Designing a minibinder against a Phycisphaerae anti-sigma factor antagonist

The target is an anti-sigma factor antagonist from Phycisphaerae, possibly a single domain of the full protein.

Target sequence: MSELRTSTEMVPSARVEGDALVLSVRGEIDLHNSPELRTEVLDLLNKQSPKRLILNLGQVPYMDSSAIAVLVESLQKVRKSGGRVLLTDLQPRVKSLLEIARLGSIFVICKDEAEALTK

Starting binder, 91 residues: GIEEIRKKMEEVLEGDGVDKEKVKEYLKEMKEALEALGVPEKYLKIFEKLLKALEEVDEDDEFEILRIFIKAIYYFNKALEEKEKEKKKNQ

This is the structural model for those sequences.
């Protein structure tokens, strides 16, 4: 396990575990702050090139289409190297958003990080 | 049909890059499918606004194109859900 420095409060922690890059995300994410999240996630992906991007959304009570676009762009980047995006600890509003949009099939949804690390 | 549109959505979301003209074509297909199903007019107006917004986006701004596409996907599925509830209520 290798701890990484992060630059925003929206990503309070980042670490490498094997071929996985594990990020914790915090806060309500919308049009106004998604560019900052986008920049930090893309920078970490460019440096680490992981096979699994694990996003712990346990501290994210809300997302809109801008936030979802960051997740999908991250998926597209990781898939170039054959990887996947796993989402963990979904709160009810975010879970409902993904279900309504029928976007659950392109992500791997896990209860928690421990489950995601076994995939 | 609806299933065909859903497969096209997955191809864009899981693909490499985002093409403005392709996304515009899919938004038009979504709107046409909703219109044929007789969904509430508010959804058709949402798609008109999304298509207008998409026209103003630079084709090199793939992230903004993607953001609009995801919004379209959400409202497409929301409209289908509302129409399905209407159908069951009338049975």
């Amino acid at each position: 396990m290798s701890e990484l420095r992060t630059s925003t409060e929206m990503v309070p922690s980042a670490r490498v575990e094997g071929d996985a890059l594990v990020l914790s995300v915090r806060g309500e994410i919308d049009l106004h702050n998604s560019p900052e999240l986008r920049t930090e996630v893309l920078d970490l992906l460019n440096k680490q090139s992981p096979k699994r991007l694990i996003l712990n959304l346990g501290q994210v009570p809300y997302m809109d289409s801008s936030a979802i676009a960051v997740l999908v762009e991250s998926l597209q980047k990781v898939r170039k190297s054959g990887g996947r995006v796993l989402l963990t600890d979904l709160q009810p509003r975010v879970k409902s958003l993904l279900e309504i949009a029928r976007l659950g099939s392109i992500f791997v949804i896990c209860k928690d990080e421990a489950e995601a690390l076994t995939k | 049909g609806i299933e065909e549109i859903r497969k096209k959505m997955e191809e864009v979301l899981e693909g490499d890059g985002v093409d403005k003209e392709k996304v515009k074509e899919y938004l038009k297909e979504m709107k046409e499918a909703l219109e044929a199903l007789g969904v509430p007019e508010k959804y058709l107006k949402i798609f008109e606004k999304l298509l207008k917004a998409l026209e103003e986006v630079d084709e090199d701004d793939e992230f903004e194109i993607l953001r609009i596409f995801i919004k379209a996907i959400y409202y497409f599925n929301k409209a289908l859900e509302e129409k399905e509830k209407e159908k069951k209520k009338n049975q």

The site is mostly helical. It includes the target's S65 to K80 stretch, flanked by L31, S34, P35 and R38 and by a largely hydrophobic patch from L97 to I106. The binder meets it with helix 1, the following loop and helix 4.

All structures and binding outcomes here come from computational prediction, not measurement. Each mutant is built on and compared with the working design, the best one so far. Edits always refer to binder residues.

1. E14L+R67T. In helix 1, E14 forms a salt bridge with target R79 and lies against I106. In helix 4, R67 rests on target L31 and S66. With these edits, the predicted interaction is reinforced. L14 gives up the salt bridge but keeps the packing and a backbone hydrogen bond to R79, while T67 settles against target S65 and S66. Leucine may suit the nonpolar surface of I106 and the R79 stem, though either edit could be responsible. The mutant becomes the working design.

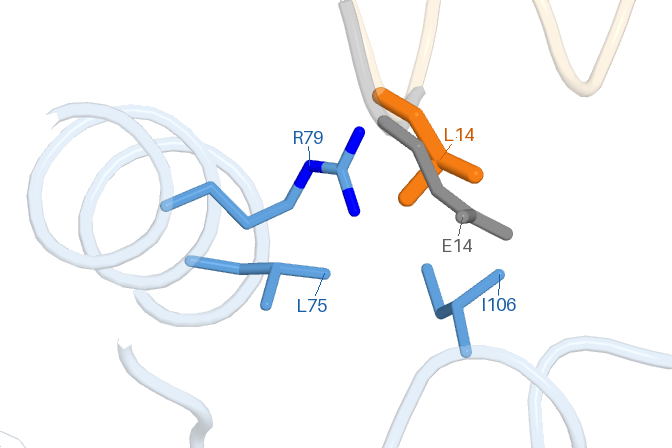
E14L beside target L75, R79 and I106, with the old side chain gray, the new one orange and target residues blue. The close-ups each come from a single predicted structure, whose polar contacts are dashed; only those that persist from model to model count as bonds in the text.

2. F63L+K78I. Both are in helix 4, where F63 covers target R38, A69 and V70, and K78 leans on target I100. The mutant's predicted affinity roughly matches the working design's, so it is set aside. L63 keeps those partners and adds target P35, and I78 still meets I100. Aliphatic side chains seem adequate at both positions.

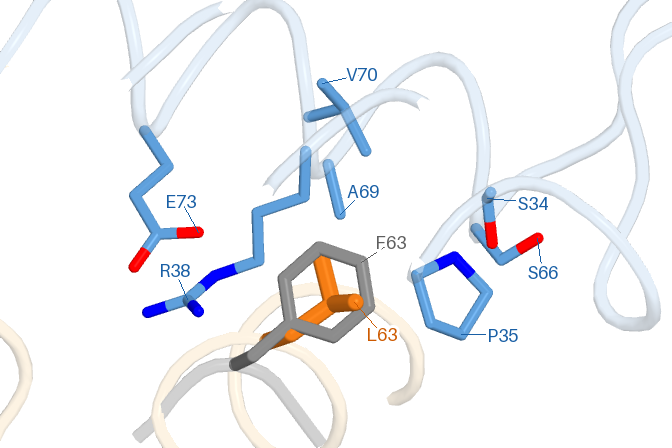
F63L with target S34, P35, R38, S66, A69, V70 and E73.

3. T67I+K71R. T67 sits against target S65 and S66, and K71, a helical turn along, against S65. The computed binding call is no real change, and the working design stays. I67 touches both serines, while R71 only grazes S65. The threonine hydroxyl therefore looks dispensable.

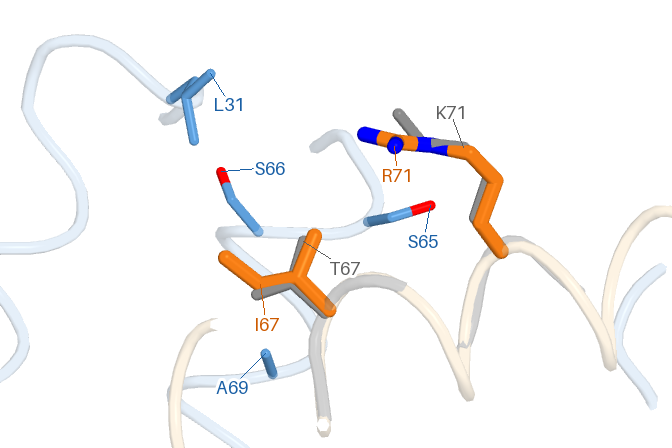
T67I and K71R near target L31, S65, S66 and A69.

4. G17T+K71A. Loop residue G17 brushes target Q76, and K71 rests on target S65. The pair has little effect on predicted binding and is not kept. T17 finds no lasting partner, A71 hardly reaches S65, and binder D16 loses its salt bridge to target K80. Neither that bridge nor a long side chain at 71 appears essential.

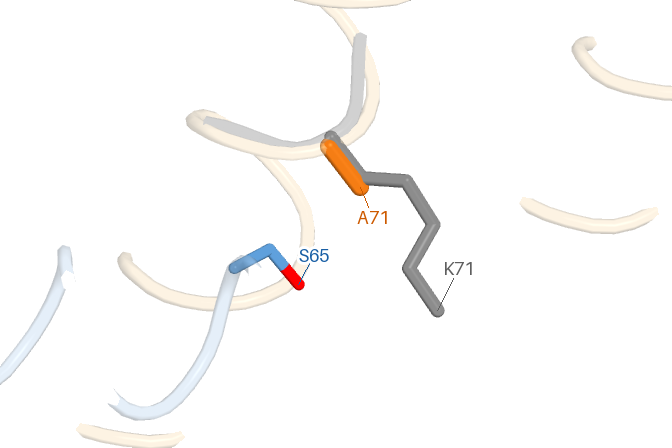
K71A beside target S65.

5. G17L+Y74H. G17 lies at the fringe near target Q76, while Y74 in helix 4 spreads over target L97, I100 and A101. In the model, these edits appear to compromise binding, and they are dropped. H74 retains only I100, L17 has no stable contact, and the D16 bridge breaks again. Since mutant 4 tolerates losing that bridge, the likelier cause is a smaller, more polar ring on a hydrophobic patch, although neither edit is tested alone.

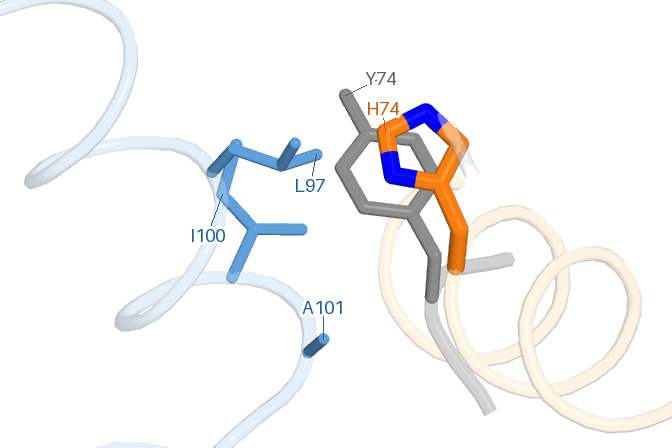
Y74H with target L97, I100 and A101.

6. L14W+G15H+F63E+N77M. L14 lies on target R79 and I106, loop residue G15 skims Q76, and F63 covers R38, A69 and V70. N77, in helix 4, hydrogen-bonds to the backbone of target A101 and touches R102. Together the edits severely undermine the predicted interaction and are discarded. The model cannot place the binder reliably, so there are no new contacts to interpret. A charge on the partly nonpolar patch under position 63 is one plausible cause among several.

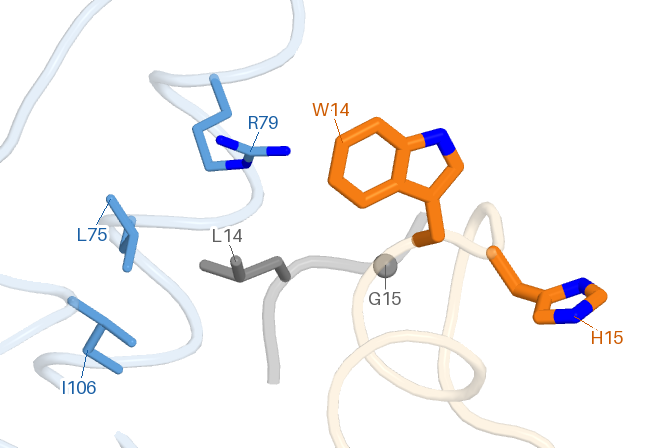
L14W and G15H, laid onto the earlier design's pose, with target L75, R79 and I106.

7. R6Q+E10L. In helix 1, R6 lies against target R102, positive beside positive, and E10 has no regular partner. Predicted affinity stays about level with the working design, which is retained. Q6 leaves R102, and L10 just reaches target I106. Removing the repulsion may be offset by losing the packing, or this edge may simply matter little.

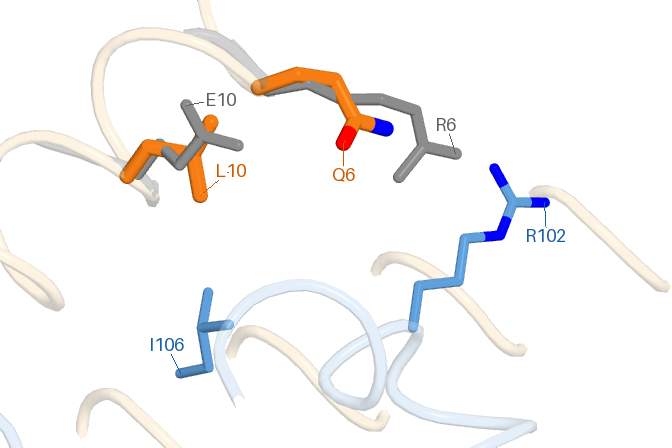
R6Q and E10L near target R102 and I106.

8. D16Y+V18H+K71L+I73V. In the loop, D16 pairs with target K80 and V18 grazes Q76. In helix 4, K71 meets target S65 and I73 just reaches A101. The predicted result is a large loss, and the mutant is rejected. Y16 only brushes target R79, H18 has no steady partner, L71 stays on S65, and V73 skims A101 and L103. Binder L14 also loses its backbone hydrogen bond to R79. A distorted loop is possible, but the contacts do not single out a cause.

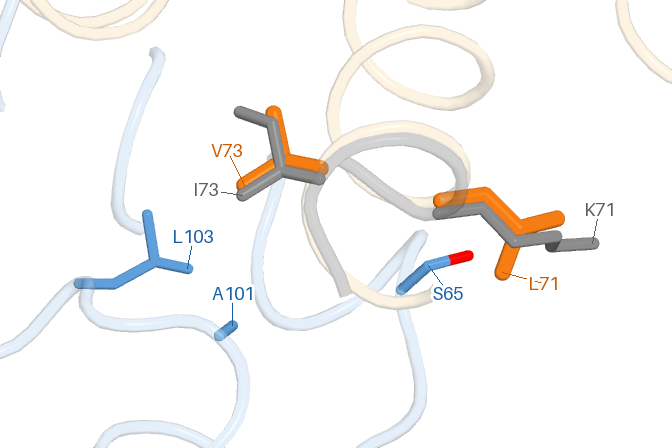
K71L and I73V with target S65, A101 and L103.

9. L14A+I70M. L14 packs against target R79 and I106, and I70 in helix 4 nestles among target S65, I68, A69 and V72. The pair greatly weakens predicted binding and is not adopted. M70 keeps all four partners, but A14 loses I106 and the backbone hydrogen bond, barely reaching R79. That points toward alanine being too small, though a poorer fit of flexible methionine cannot be excluded.

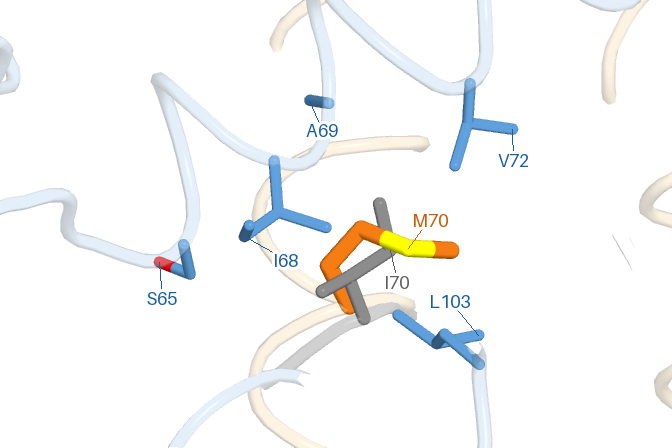
I70M among target S65, I68, A69, V72 and L103.

10. R6E+L13P. R6 neighbors target R102. L13, late in helix 1, contacts target V72 and I106 and makes a backbone hydrogen bond to Q76. These edits appear to compromise modelled binding badly, and the working design stands. E6 gains a salt bridge with R102, but P13 keeps only the hydrogen bond. Binder V12, L14 and D16 lose their polar links to target Q76, R79 and K80. Proline probably disturbs the helix end as well as removing hydrophobic packing.

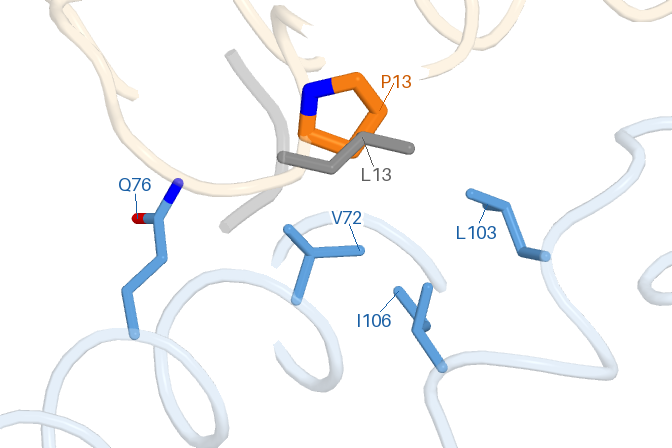
L13P with target V72, Q76, L103 and I106.

11. V23A+A33E+E64M+E81R. V23 and A33 are in helix 2, E64 and E81 are in helix 4, and none has a lasting target contact. With these edits, the interaction is predicted to strengthen. M64 reaches target L31, and R81 lightly touches target E99 and I100, while A23 and E33 remain off the interface. Binder F63 extends to target S34 and P35, and binder L13 to L103. Wider hydrophobic coverage is a reasonable explanation, but no single edit is isolated. All four are carried forward in the new working design.

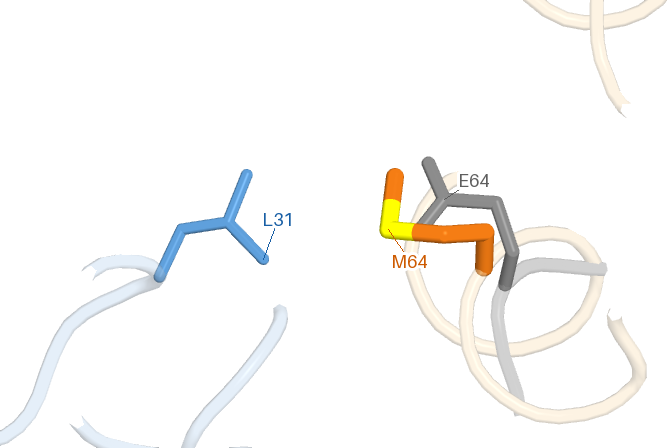
E64M beside target L31.

12. L66M+N77H. L66 in helix 4 lies across target A69, V72 and E73. N77 touches target A101 and R102, hydrogen-bonding to the A101 backbone. Computed affinity is comparable to the working design's, so neither edit is kept. M66 holds A69 and V72 but not E73, and H77 reproduces the asparagine's contacts. Each replacement seems to preserve the useful chemistry.

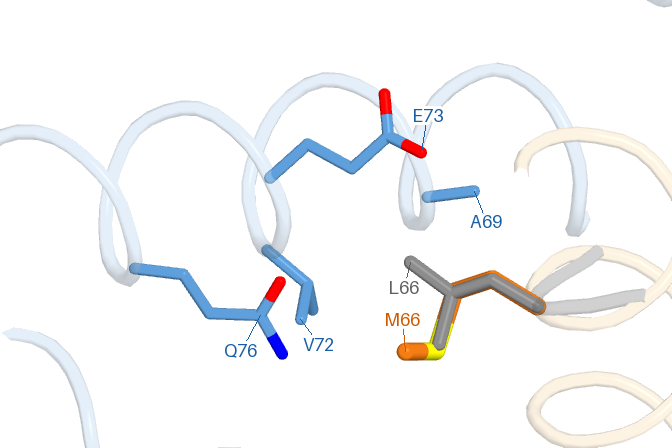
L66M with target A69, V72, E73 and Q76.

13. R6Q+I70V. R6 rests on target R102, and I70 on target S65, I68, A69 and V72. The predicted call is essentially no change, leaving the working design in place. Q6 barely meets R102, and V70 loses V72 but holds the other three. Position 70 apparently tolerates a slightly smaller branched side chain.

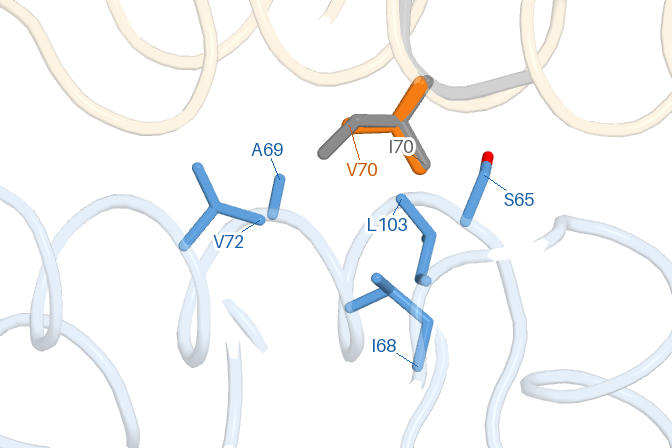
I70V among target S65, I68, A69, V72 and L103.

14. L14Y+G15H+F63S+K71L. L14 contacts target R79 and I106, G15 skims Q76, and K71 meets S65. F63 now spans target S34, P35, R38, S66, A69 and V70. The combination sharply weakens predicted binding and is discarded. Y14 adds target L75 but loses the backbone hydrogen bond to R79, H15 makes one to Q76, and L71 remains on S65. S63 exchanges the whole patch for a hydrogen bond to target E73, probably a poor trade, though the other edits may contribute.

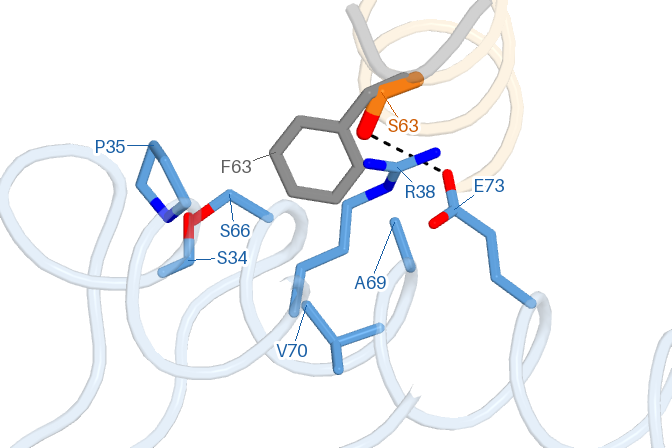
F63S with target S34, P35, R38, S66, A69, V70 and E73.

15. F63W+L66F+N77P+K78F. Along helix 4, F63 covers the patch around target R38 and V70, and L66 lies on A69, V72 and E73. N77 bonds to the target A101 backbone, and K78 touches I100. Modelled binding appears much poorer, and the mutant is dropped. W63 contacts only target R38, A69 and E73, F66 swaps E73 for Q76, and F78 adds L97. P77 loses the hydrogen bond, and binder M64 leaves target L31. Bulkier rings and a proline within the helix may both spoil its seating.

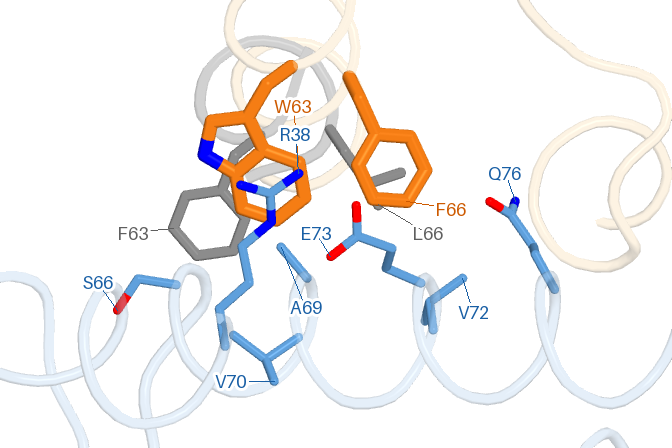
F63W and L66F with target R38, S66, A69, V70, V72, E73 and Q76.

16. F63A+T67D. F63 fills its broad patch around target R38 and V70, and T67 adjoins target S65 and S66. These edits strongly undermine the predicted interaction and are not retained. A63 scarcely touches target R38 and E73, and binder M64 comes off L31. D67 gains a hydrogen bond to S65. The lost phenyl ring is a likely cause, although placing a charge at 67 may also be costly.

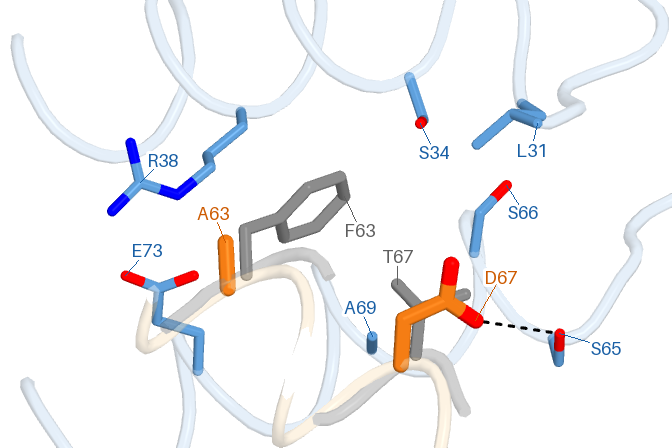
F63A and T67D with target L31, S34, R38, S65, S66, A69 and E73.

17. E62R+R81K. In helix 4, E62 grazes target E73, and R81 grazes target E99 and I100. Expected affinity is about equal to that of the working design, which stays. Neither new side chain holds a contact, despite the acidic residues nearby, and binder F63 slips off target S34 and P35. Both positions seem peripheral.

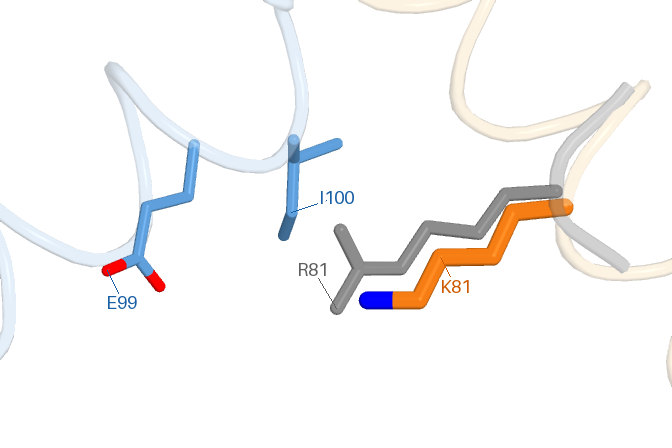
R81K near target E99 and I100.

18. L13M+F63S+K71H+N77E. L13 packs with target V72, L103 and I106, and F63 with the patch around R38 and V70. K71 touches target S65, and N77 bonds to the A101 backbone. The computed call is a loss, and the edits are rejected. M13 keeps the leucine's contacts, H71 hydrogen-bonds to S65, and E77 stays by A101 and R102 without the backbone bond. S63 hydrogen-bonds to target R38 and E73 but sheds most of the packing. Again, new polar bonds do not seem to repay lost nonpolar contact, though the cost cannot be assigned to one edit.

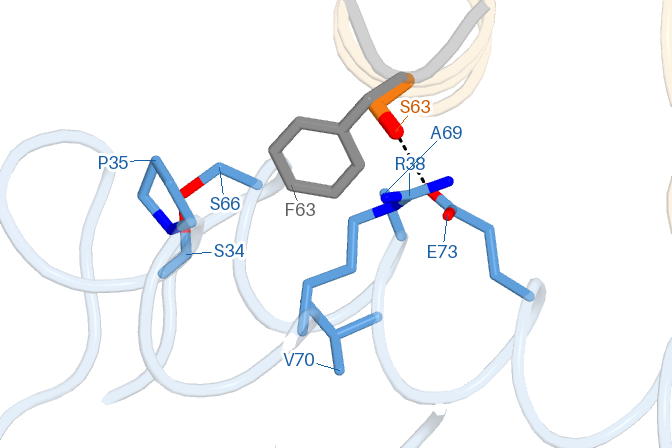
F63S with target S34, P35, R38, S66, A69, V70 and E73.

The best design overall is mutant 11, carrying E14L+V23A+A33E+E64M+R67T+E81R. It is predicted to bind far better than the starting design, with a confidently modelled interface.

Final sequence: GIEEIRKKMEEVLLGDGVDKEKAKEYLKEMKEELEALGVPEKYLKIFEKLLKALEEVDEDDEFMILTIFIKAIYYFNKALREKEKEKKKNQ

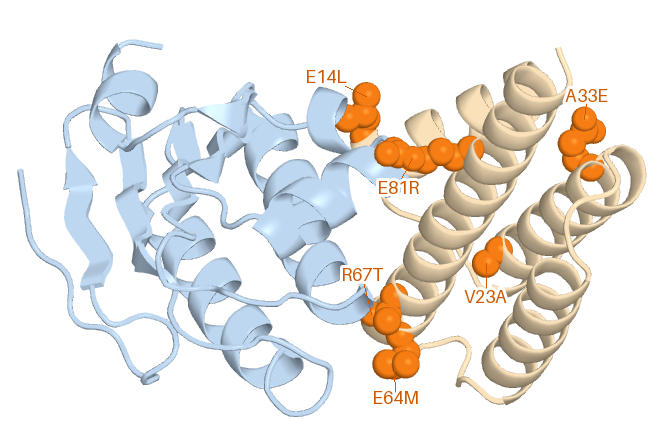
The whole final complex, with the target pale blue, the binder pale orange and side chains that differ from the start as orange spheres.

The predictions favor a continuous hydrophobic face on binder helix 4, although every inference here rests on combined edits. Position 63 suits phenylalanine or leucine over target R38, A69 and V70, and every mutant with a small, acidic or tryptophan side chain there fares worse. Methionine at 64 extends the face to target L31. Leucine or methionine at 66 and isoleucine or valine at 70 fit around target A69, while threonine or isoleucine suits 67. Tyrosine at 74 covers target L97, I100 and A101, and asparagine or histidine at 77 supplies a hydrogen bond to the A101 backbone.

On helix 1, the predictions favor leucines at 13 and 14 against target V72, R79 and I106, with the backbone hydrogen bonds to Q76 and R79 intact. Binder positions 6, 10, 62, 78 and 81 tolerate the substitutions seen in the neutral mutants, as does 71 with arginine or alanine. The changes to avoid, by these predictions, are proline in the contacting helices, shrinking or greatly enlarging positions 14 and 63, and trading hydrophobic coverage for an isolated hydrogen bond or salt bridge.